Substitutions in a minibinder against a Bacillus dafuensis MmcQ/YjbR protein

The target is an MmcQ/YjbR family DNA-binding protein from Bacillus dafuensis.

Target sequence: MTSKKTIQSEIGLYGIEKVREISMKFPEVDEKVDSFGHTSFRVKDKPFVMMGEKEGQSSLAIKTLPTTQEILLLLDGFFKTPYIGQHGWTSLIIDQDINWKEIEGYILEAYLRTAPKRLCKVVSEELNIL

Starting binder sequence: MESRRERVARAVARVVERAIRESGESKAPKLREIYRAFLEALERVPEDEVEDLADIVLYALVGAGEMSLEELERALREELERAQ

This is the structural model for those sequences.
Amino acid sequence: MTSKKTIQSEIGLYGIEKVREISMKFPEVDEKVDSFGHTSFRVKDKPFVMMGEKEGQSSLAIKTLPTTQEILLLLDGFFKTPYIGQHGWTSLIIDQDINWKEIEGYILEAYLRTAPKRLCKVVSEELNIL
Amino acid sequence: MESRRERVARAVARVVERAIRESGESKAPKLREIYRAFLEALERVPEDEVEDLADIVLYALVGAGEMSLEELERALREELERAQ
């Protein structure tokens, strides 16, 4: 039996709930926990956000365009995701001060840049209608 | 004869000016820094993605300032739709 470091803290479970609420509004999103215990939200099995927890600290990694990453790194609390940050992944530590309206915007970009074009059109049309 | 990039830059500038006015002087340096980074990024993104970059800046202004997303979103949309 292999023990996995799943997200267990109260702040981490709160963060997962928030990310799930945002991510599952998009079509064909699946939630998956990998062999390292990271929770990811995926479209066509490609992750656009990932969450993990280490020593009680929960983090959210968002797939960002390089130009978006440059802007986010000016903001307090954002940093390049270890190992994959050079590929546009940008992270923050989850806490009670997170502005989820801001984060929702970044997650929307992550989805649109990961999903196949057909699904991007569906989402874009829904946003124009709303 | 304003280009698409020039239109987006003007629209975001107007939104940043409003954000500075409403968030106060202590926040202004950071909001201006975000705008300068936006201008640099604006020259590197494909032309058909410049409004998407403006949306990212909008979210960053919400995070760095004390303005509502709804107010900034409306202001940005109005400025982007403005005739020259």

All structures and binding outcomes here are computed rather than measured.

1. The first substitution is K30W, made on the starting design, which serves as the template (the best design so far). The binder's Lys30, in helix 2, hydrogen-bonds to the backbone of target Leu74. According to the prediction, K30W makes the binder far worse at holding the target. The variant has no reliable placement, perhaps because a rigid, bulky indole cannot reach the backbone as a flexible lysine does.

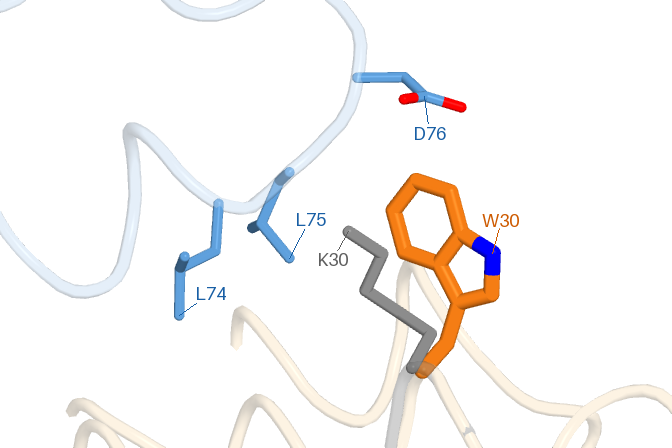
K30W overlaid on the template's pose, with the old side chain gray, the new one orange, and target Leu74, Leu75 and Asp76 blue. Here and below, any dashes link polar atoms that lie close in one sampled model; only those that persist from model to model count as bonds in the text.

2. The binder is changed by V62K in helix 3, where Val62 only grazes target Asn99. What follows for predicted binding is severe impairment, so valine stays. No dependable complex emerges, and so slight an original contact does not explain the loss. One possibility is that the added positive charge sits badly near target Lys101.

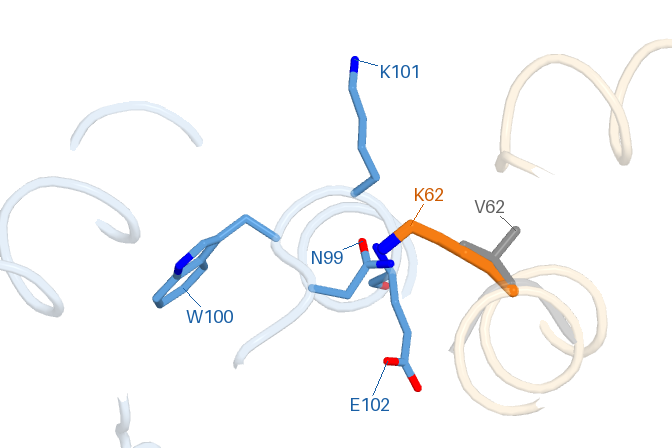
V62K shown with target Asn99, Trp100, Lys101 and Glu102.

3. This trial combines K30R, A37G and A60I. Lys30 bonds to target Leu74, Ala37 lightly touches target Ile71 and Leu74, and Ala60 rests on target Leu75 while making a backbone hydrogen bond with Tyr106. Relative to the template, the set seems to strongly disfavor complex formation in the model. The binder's position becomes uncertain. Glycine may loosen helix 2 and isoleucine may crowd position 60, but the effects cannot be separated.

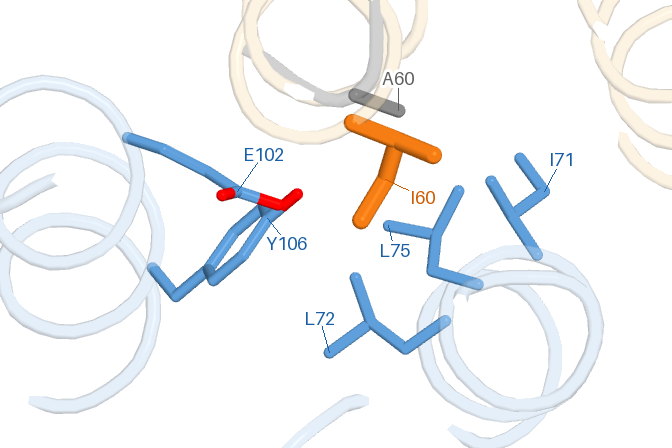
A60I shown with target Ile71, Leu75 and Tyr106.

4. Next come E33L, A41I and I56L. Binder Glu33 lies against target Leu74, Ala41 against target Thr67, and Ile56 against target Thr68 and Glu109. The variant is expected to show much weaker binding than the template and is set aside. With no trustworthy structure the cause is unclear, though adding hydrophobic surface is evidently not enough.

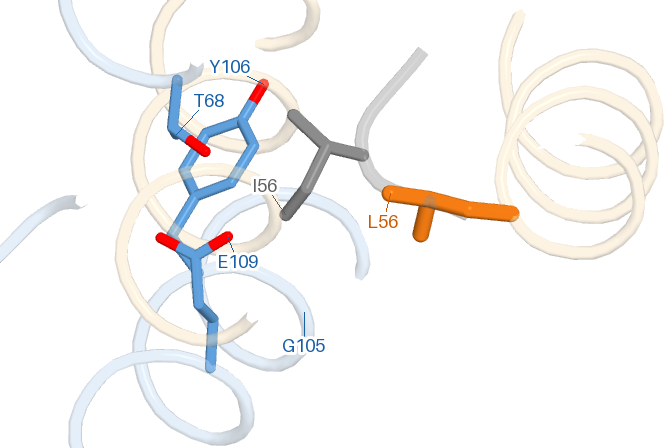
I56L shown with target Thr68, Gly105, Tyr106 and Glu109.

5. Here K30M, E33F, R44E and I56L go in together. Lys30 and Glu33 both contact target Leu74, Arg44 forms a salt bridge with target Glu70, and Ile56 meets target Thr68 and Glu109. According to the prediction, these substitutions make the binder much worse at holding the target. New contacts cannot be assigned. Methionine lacks lysine's hydrogen-bonding amine, and R44E puts an acid opposite an acid, so either could contribute.

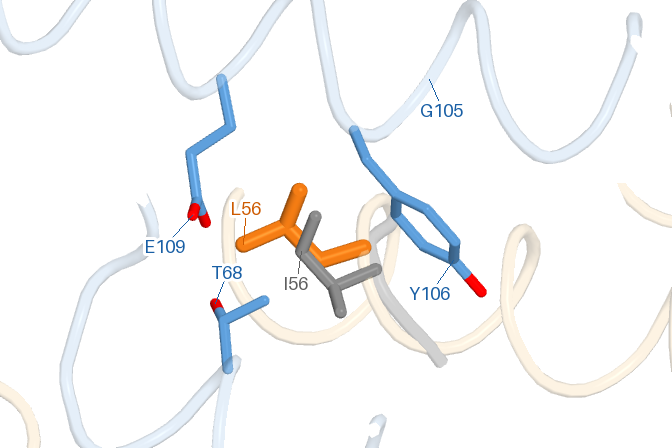
I56L in this combination, with target Thr68, Gly105, Tyr106 and Glu109.

6. The binder is changed by E33A, R44E, I56V and Y59F. The first three positions contact target Leu74, Glu70, and the Thr68 and Glu109 pair respectively, while Tyr59 lies across target Glu102, Gly105 and Tyr106. What follows is a large computed impairment, with no well-defined bound arrangement. The charge reversal is again a suspect, as is trimming three contacting side chains at once.

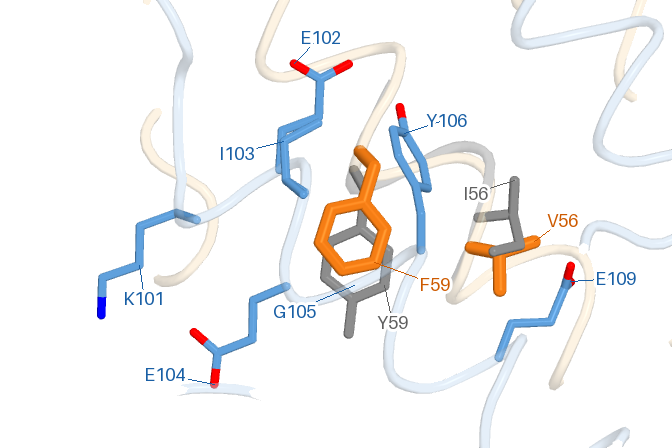
Y59F and I56V shown with target Glu102, Gly105, Tyr106 and Glu109.

7. A37P, A41L and G63M replace three small residues. Ala37 brushes target Ile71 and Leu74, Ala41 sits on target Thr67, and Gly63 just reaches target Glu102. Relative to the template, the trio seems to heavily disfavor the modelled complex, and no convincing fit is found. Proline within helix 2 may distort it, and the two larger side chains may lack room.

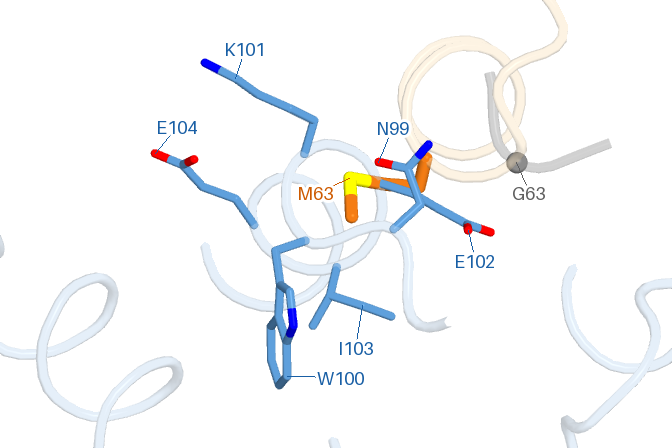
G63M shown with the target stretch from Asn99 to Glu104.

8. The substitutions are now E33A, A41L and A60E. Glu33 leans on target Leu74, Ala41 on target Thr67, and Ala60 contacts target Leu75 and Tyr106. The variant is predicted to bind far more weakly than the template, and its docking is unresolved. A plausible contributor is the cost of burying a carboxylate at position 60, against a largely hydrophobic patch.

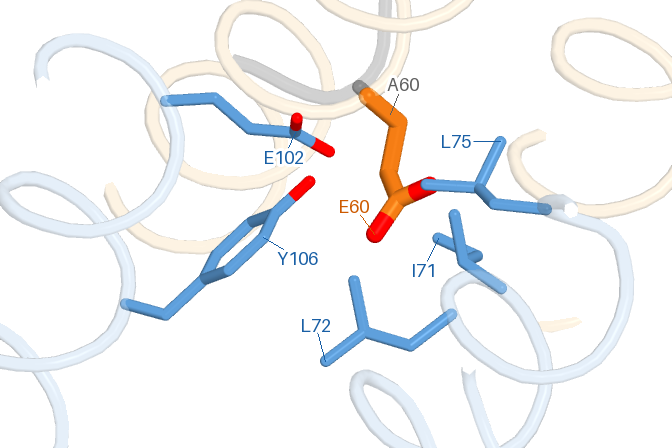
A60E shown with target Ile71, Leu75, Glu102 and Tyr106.

9. This trial makes A13G, K30P, E49A and A60Y. Ala13, in helix 1, has no consistent target contact. Lys30 bonds to target Leu74, Glu49 pairs with target Arg113, and Ala60 meets target Leu75 and Tyr106. According to the prediction, the changes leave the binder far worse at holding the target, so the starting design remains the template. There is no credible complex to inspect, but weakened helices, a missing salt bridge and a bulky ring at position 60 could all matter.

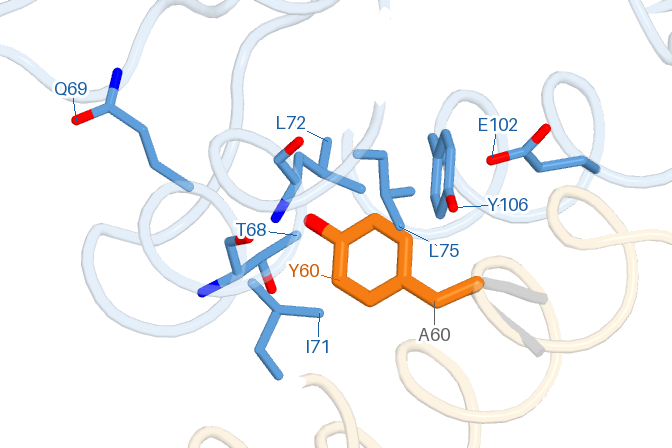
A60Y shown with target Ile71, Leu72, Leu75 and Tyr106.

10. The binder is changed by A37I, V45H, E49L and D52P. Ala37 skims target Ile71 and Leu74, the loop residue Val45 rests on target Thr67, and Glu49 and Asp52 both form salt bridges with target Arg113. What follows for predicted binding is enhancement, and this becomes the template. In a shifted pose, Ile37 covers target Thr67, Glu70 and Ile71, while His45 touches target Leu65 and hydrogen-bonds to Thr67. Leu49 meets target Leu65 and Leu112, and Pro52 meets target Leu108. Elsewhere, binder Ile34 moves from target Leu75 to Ile71, and target Glu70 loses its bridge to Arg44 and gains a like-charged neighbor in binder Glu40. The new hydrophobic packing probably outweighs the lost charge pairs, though no single substitution can take the credit.

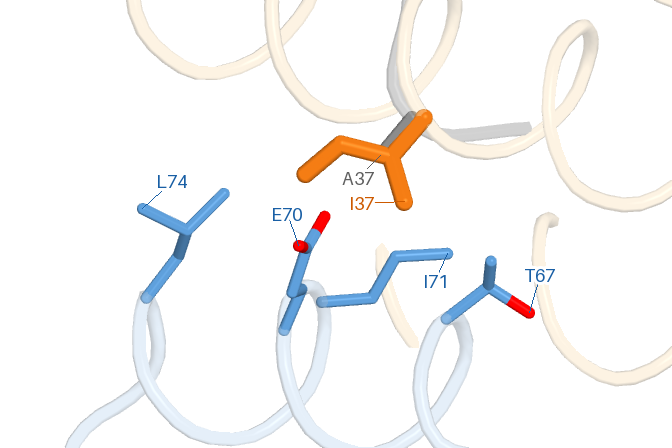
A37I shown with target Thr67, Glu70, Ile71 and Leu74.

11. I56A, Y59V and A60L all alter helix 3 of the new template. Ile56 contacts target Thr68, Tyr106 and Glu109, Tyr59 contacts target Glu102 and Tyr106, and Ala60 grazes target Ile71 and Leu75. Relative to the template, the set is computed to strongly disfavor complex formation, with no reliable placement. Shrinking two large side chains likely removes packing that extra bulk at position 60 cannot replace.

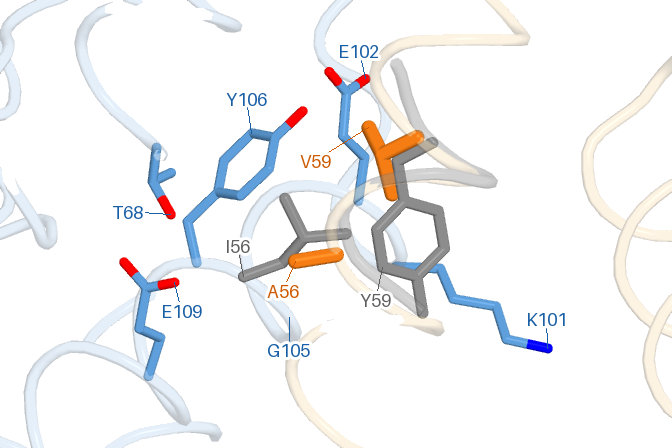
I56A and Y59V shown with target Thr68, Glu102, Tyr106 and Glu109.

12. Next are E40W, Y59F and A64E. Glu40 sits on target Thr67 close to Glu70, Tyr59 lies on target Glu102 and Tyr106, and Ala64 just brushes target Leu75. The variant is expected to show much weaker binding than the template and is dropped. Its bound geometry is uncertain. Any relief of repulsion at position 40 may be outweighed by tryptophan's bulk, the missing tyrosine hydroxyl or a new charge beside target Leu75.

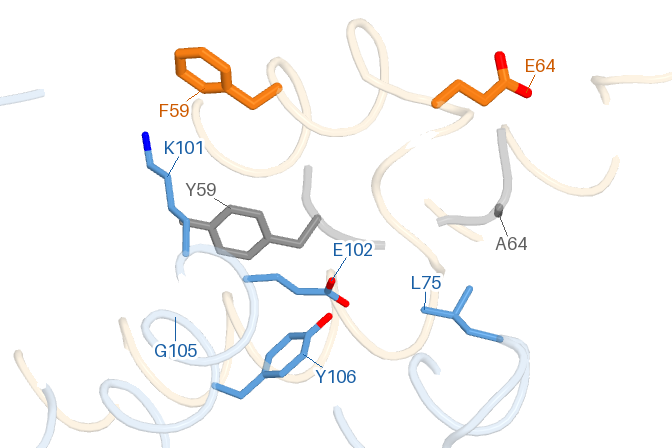
Y59F and A64E shown with target Leu75, Glu102 and Tyr106.

13. H45V alone restores the original loop residue, removing a histidine that touches target Leu65 and hydrogen-bonds to Thr67. According to the prediction, it makes the binder better at holding the target, and it is carried forward. Val45 only skims target Leu65, binder Leu49 leaves that residue, and Arg44 leaves target Thr67. In exchange, Arg4 hydrogen-bonds to the backbone of target Ile129, Asp48 bonds to target Ser124, and Pro52 settles against target Ile129. The benefit may therefore be indirect, arising near the target's C-terminus.

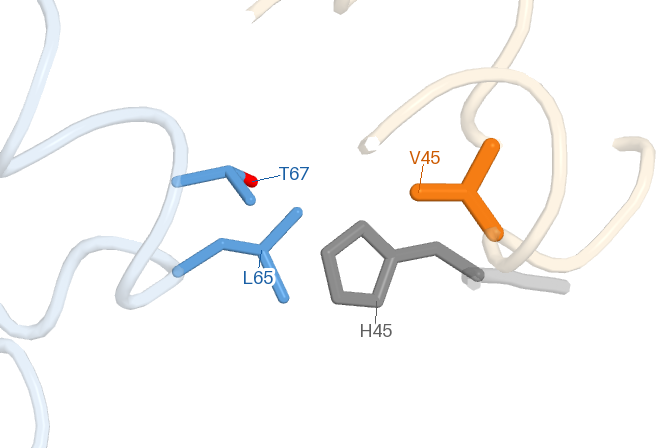
H45V shown with target Leu65 and Thr67.

14. The binder is changed by A41I alone, where Ala41 rests on target Thr67. What follows is a large predicted impairment, and the complex is no longer well defined. Position 41 is one helical turn from binder Ile37, which already covers target Thr67, Glu70 and Ile71, so the two isoleucines may compete for space.

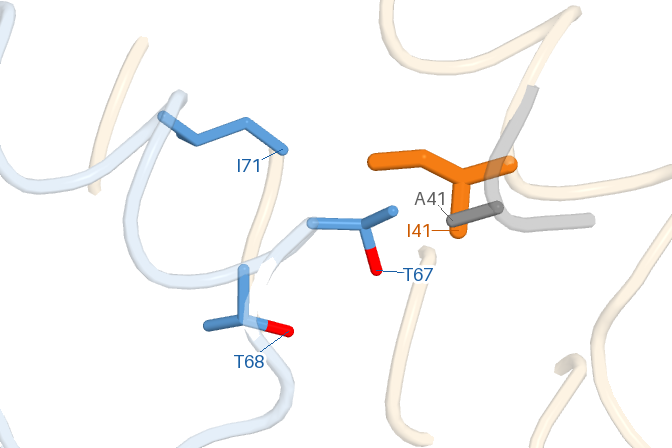
A41I shown with target Thr67, Thr68 and Ile71.

15. This trial combines K30R, E47R, I56H and A64P. Lys30 bonds to target Leu74, Glu47 touches target Leu130, Ile56 nestles among target Thr68, Gly105, Tyr106 and Glu109, and Ala64 grazes target Leu75. Relative to the template, the set seems to greatly disfavor complex formation in the model. The binder docks differently, with His56 on target Pro47 and Met50, and Pro64 on target Gly52 and Glu53 with a backbone hydrogen bond to His38. Neither new arginine finds a steady partner. Putting a polar ring at the central position 56 may help dislodge it from the original site.

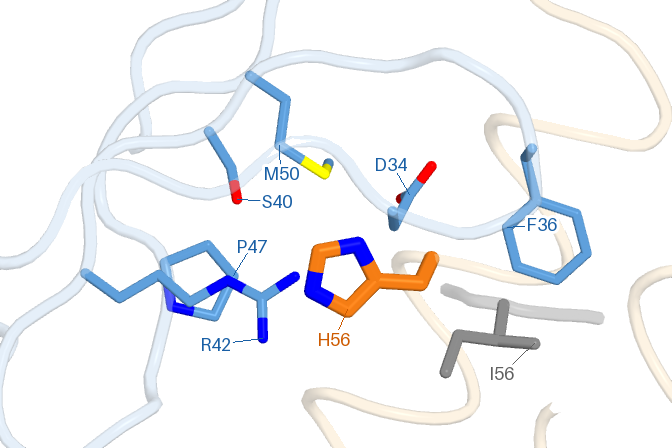
I56H shown with target Phe36, Pro47 and Met50.

16. P52D restores the starting aspartate where Pro52 lies against target Leu108 and Ile129. The variant is predicted to show far weaker binding than the template, so proline stays. No dependable contacts emerge. Aspartate paired with target Arg113 in the starting design, but this position now faces hydrophobic residues, which probably suit a proline ring better than a charge.

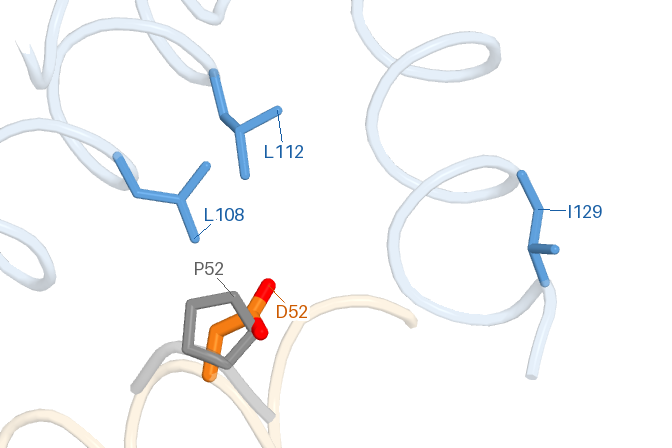
P52D shown with target Leu108, Leu112 and Ile129.

17. I37A, A41I and P52D are made together. Ile37 covers target Thr67, Glu70 and Ile71, Ala41 touches target Thr67, and Pro52 meets target Leu108 and Ile129. According to the prediction, the combination makes the binder much worse at holding the target, with no clear bound position. P52D is very damaging alone on this template, so it could account for the loss.

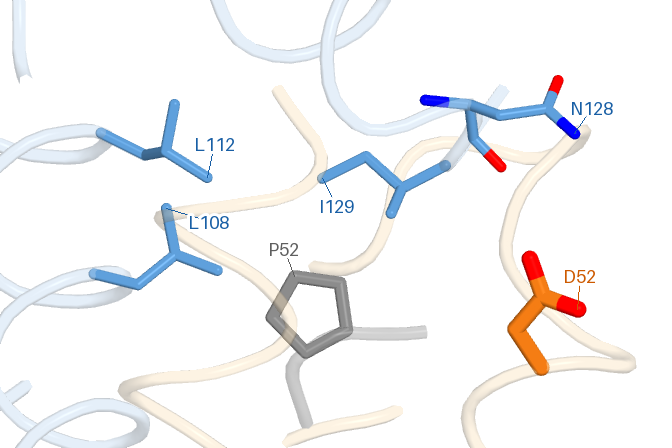
P52D in this combination, with target Leu108, Leu112, Asn128 and Ile129.

18. The binder is changed by I37A, A41I and L49E. Ile37 and Ala41 have the contacts just described, and Leu49 lies on target Glu109 and Leu112. What follows for computed binding is enhancement, and all three are kept. The pose shifts, Ile41 takes over target Thr67, Glu70 and Ile71, Ala37 brushes target Leu74, and Glu49 regains its salt bridge with target Arg113. Arg44 again pairs with target Glu70, Ile34 returns to target Leu75 and Tyr59 to target Gly105, while Arg4 loses its bond to target Ile129. Moving the isoleucine one turn plausibly keeps the hydrophobic patch covered while allowing both salt bridges.

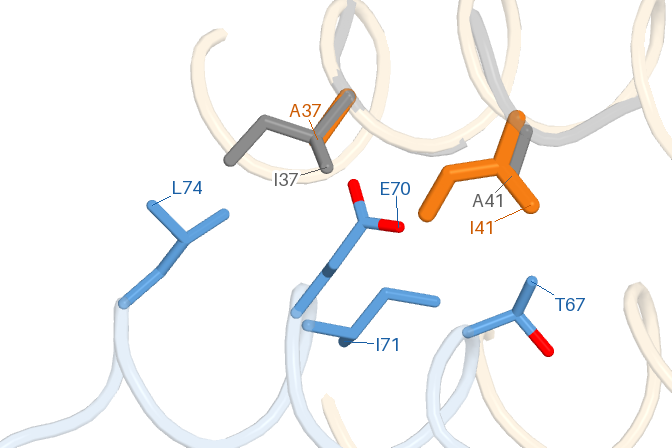
I37A and A41I shown with target Thr67, Glu70, Ile71 and Leu74.

The design from trial 18 is the best overall. It is predicted to bind far better than the start, although it differs only by A41I and D52P.

Final binder sequence: MESRRERVARAVARVVERAIRESGESKAPKLREIYRAFLEILERVPEDEVEPLADIVLYALVGAGEMSLEELERALREELERAQ

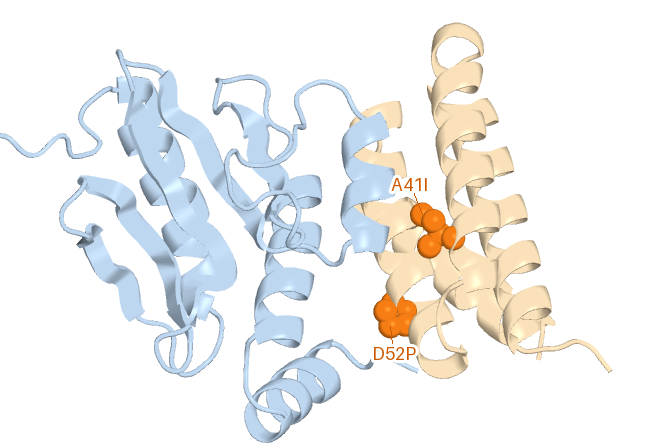
The final complex, with the target pale blue, the binder pale orange, and side chains that differ from the start as orange spheres.

The predictions favor a binder whose helix 2 covers the target from Thr67 to Leu75. That means one isoleucine on target Thr67, Glu70 and Ile71, supplied in the best design by position 41 with alanine at 37. Binder Ile34 adds hydrophobic contact with target Leu75, while Glu33 rests on target Leu74 and Lys30 bonds to its backbone. On helix 3, the favored set is a branched, hydrophobic Ile56 among target Thr68, Ile71, Tyr106 and Glu109, an aromatic Tyr59 over target Gly105 and Tyr106, and a small Ala60 by target Leu75. Binder Leu69, in helix 4, rests on target Lys101.

Complementary charges complete the modelled interface, with Arg44 facing target Glu70 and Glu49 facing target Arg113. Proline is preferred to aspartate at position 52, possibly for its effect on backbone shape, since it is not among the final design's main contacts. Ile41 depends on its surroundings, appearing in an improved design only alongside Ala37, Glu49 and Pro52.

Single substitutions argue most directly against tryptophan at binder position 30, lysine at 62, isoleucines at both 37 and 41, and aspartate at 52 when it faces hydrophobic residues. The predictions also disfavor replacing Ile56 or Tyr59, enlarging Ala60 and reversing the charge of Arg44, though those changes are seen only in combination with others.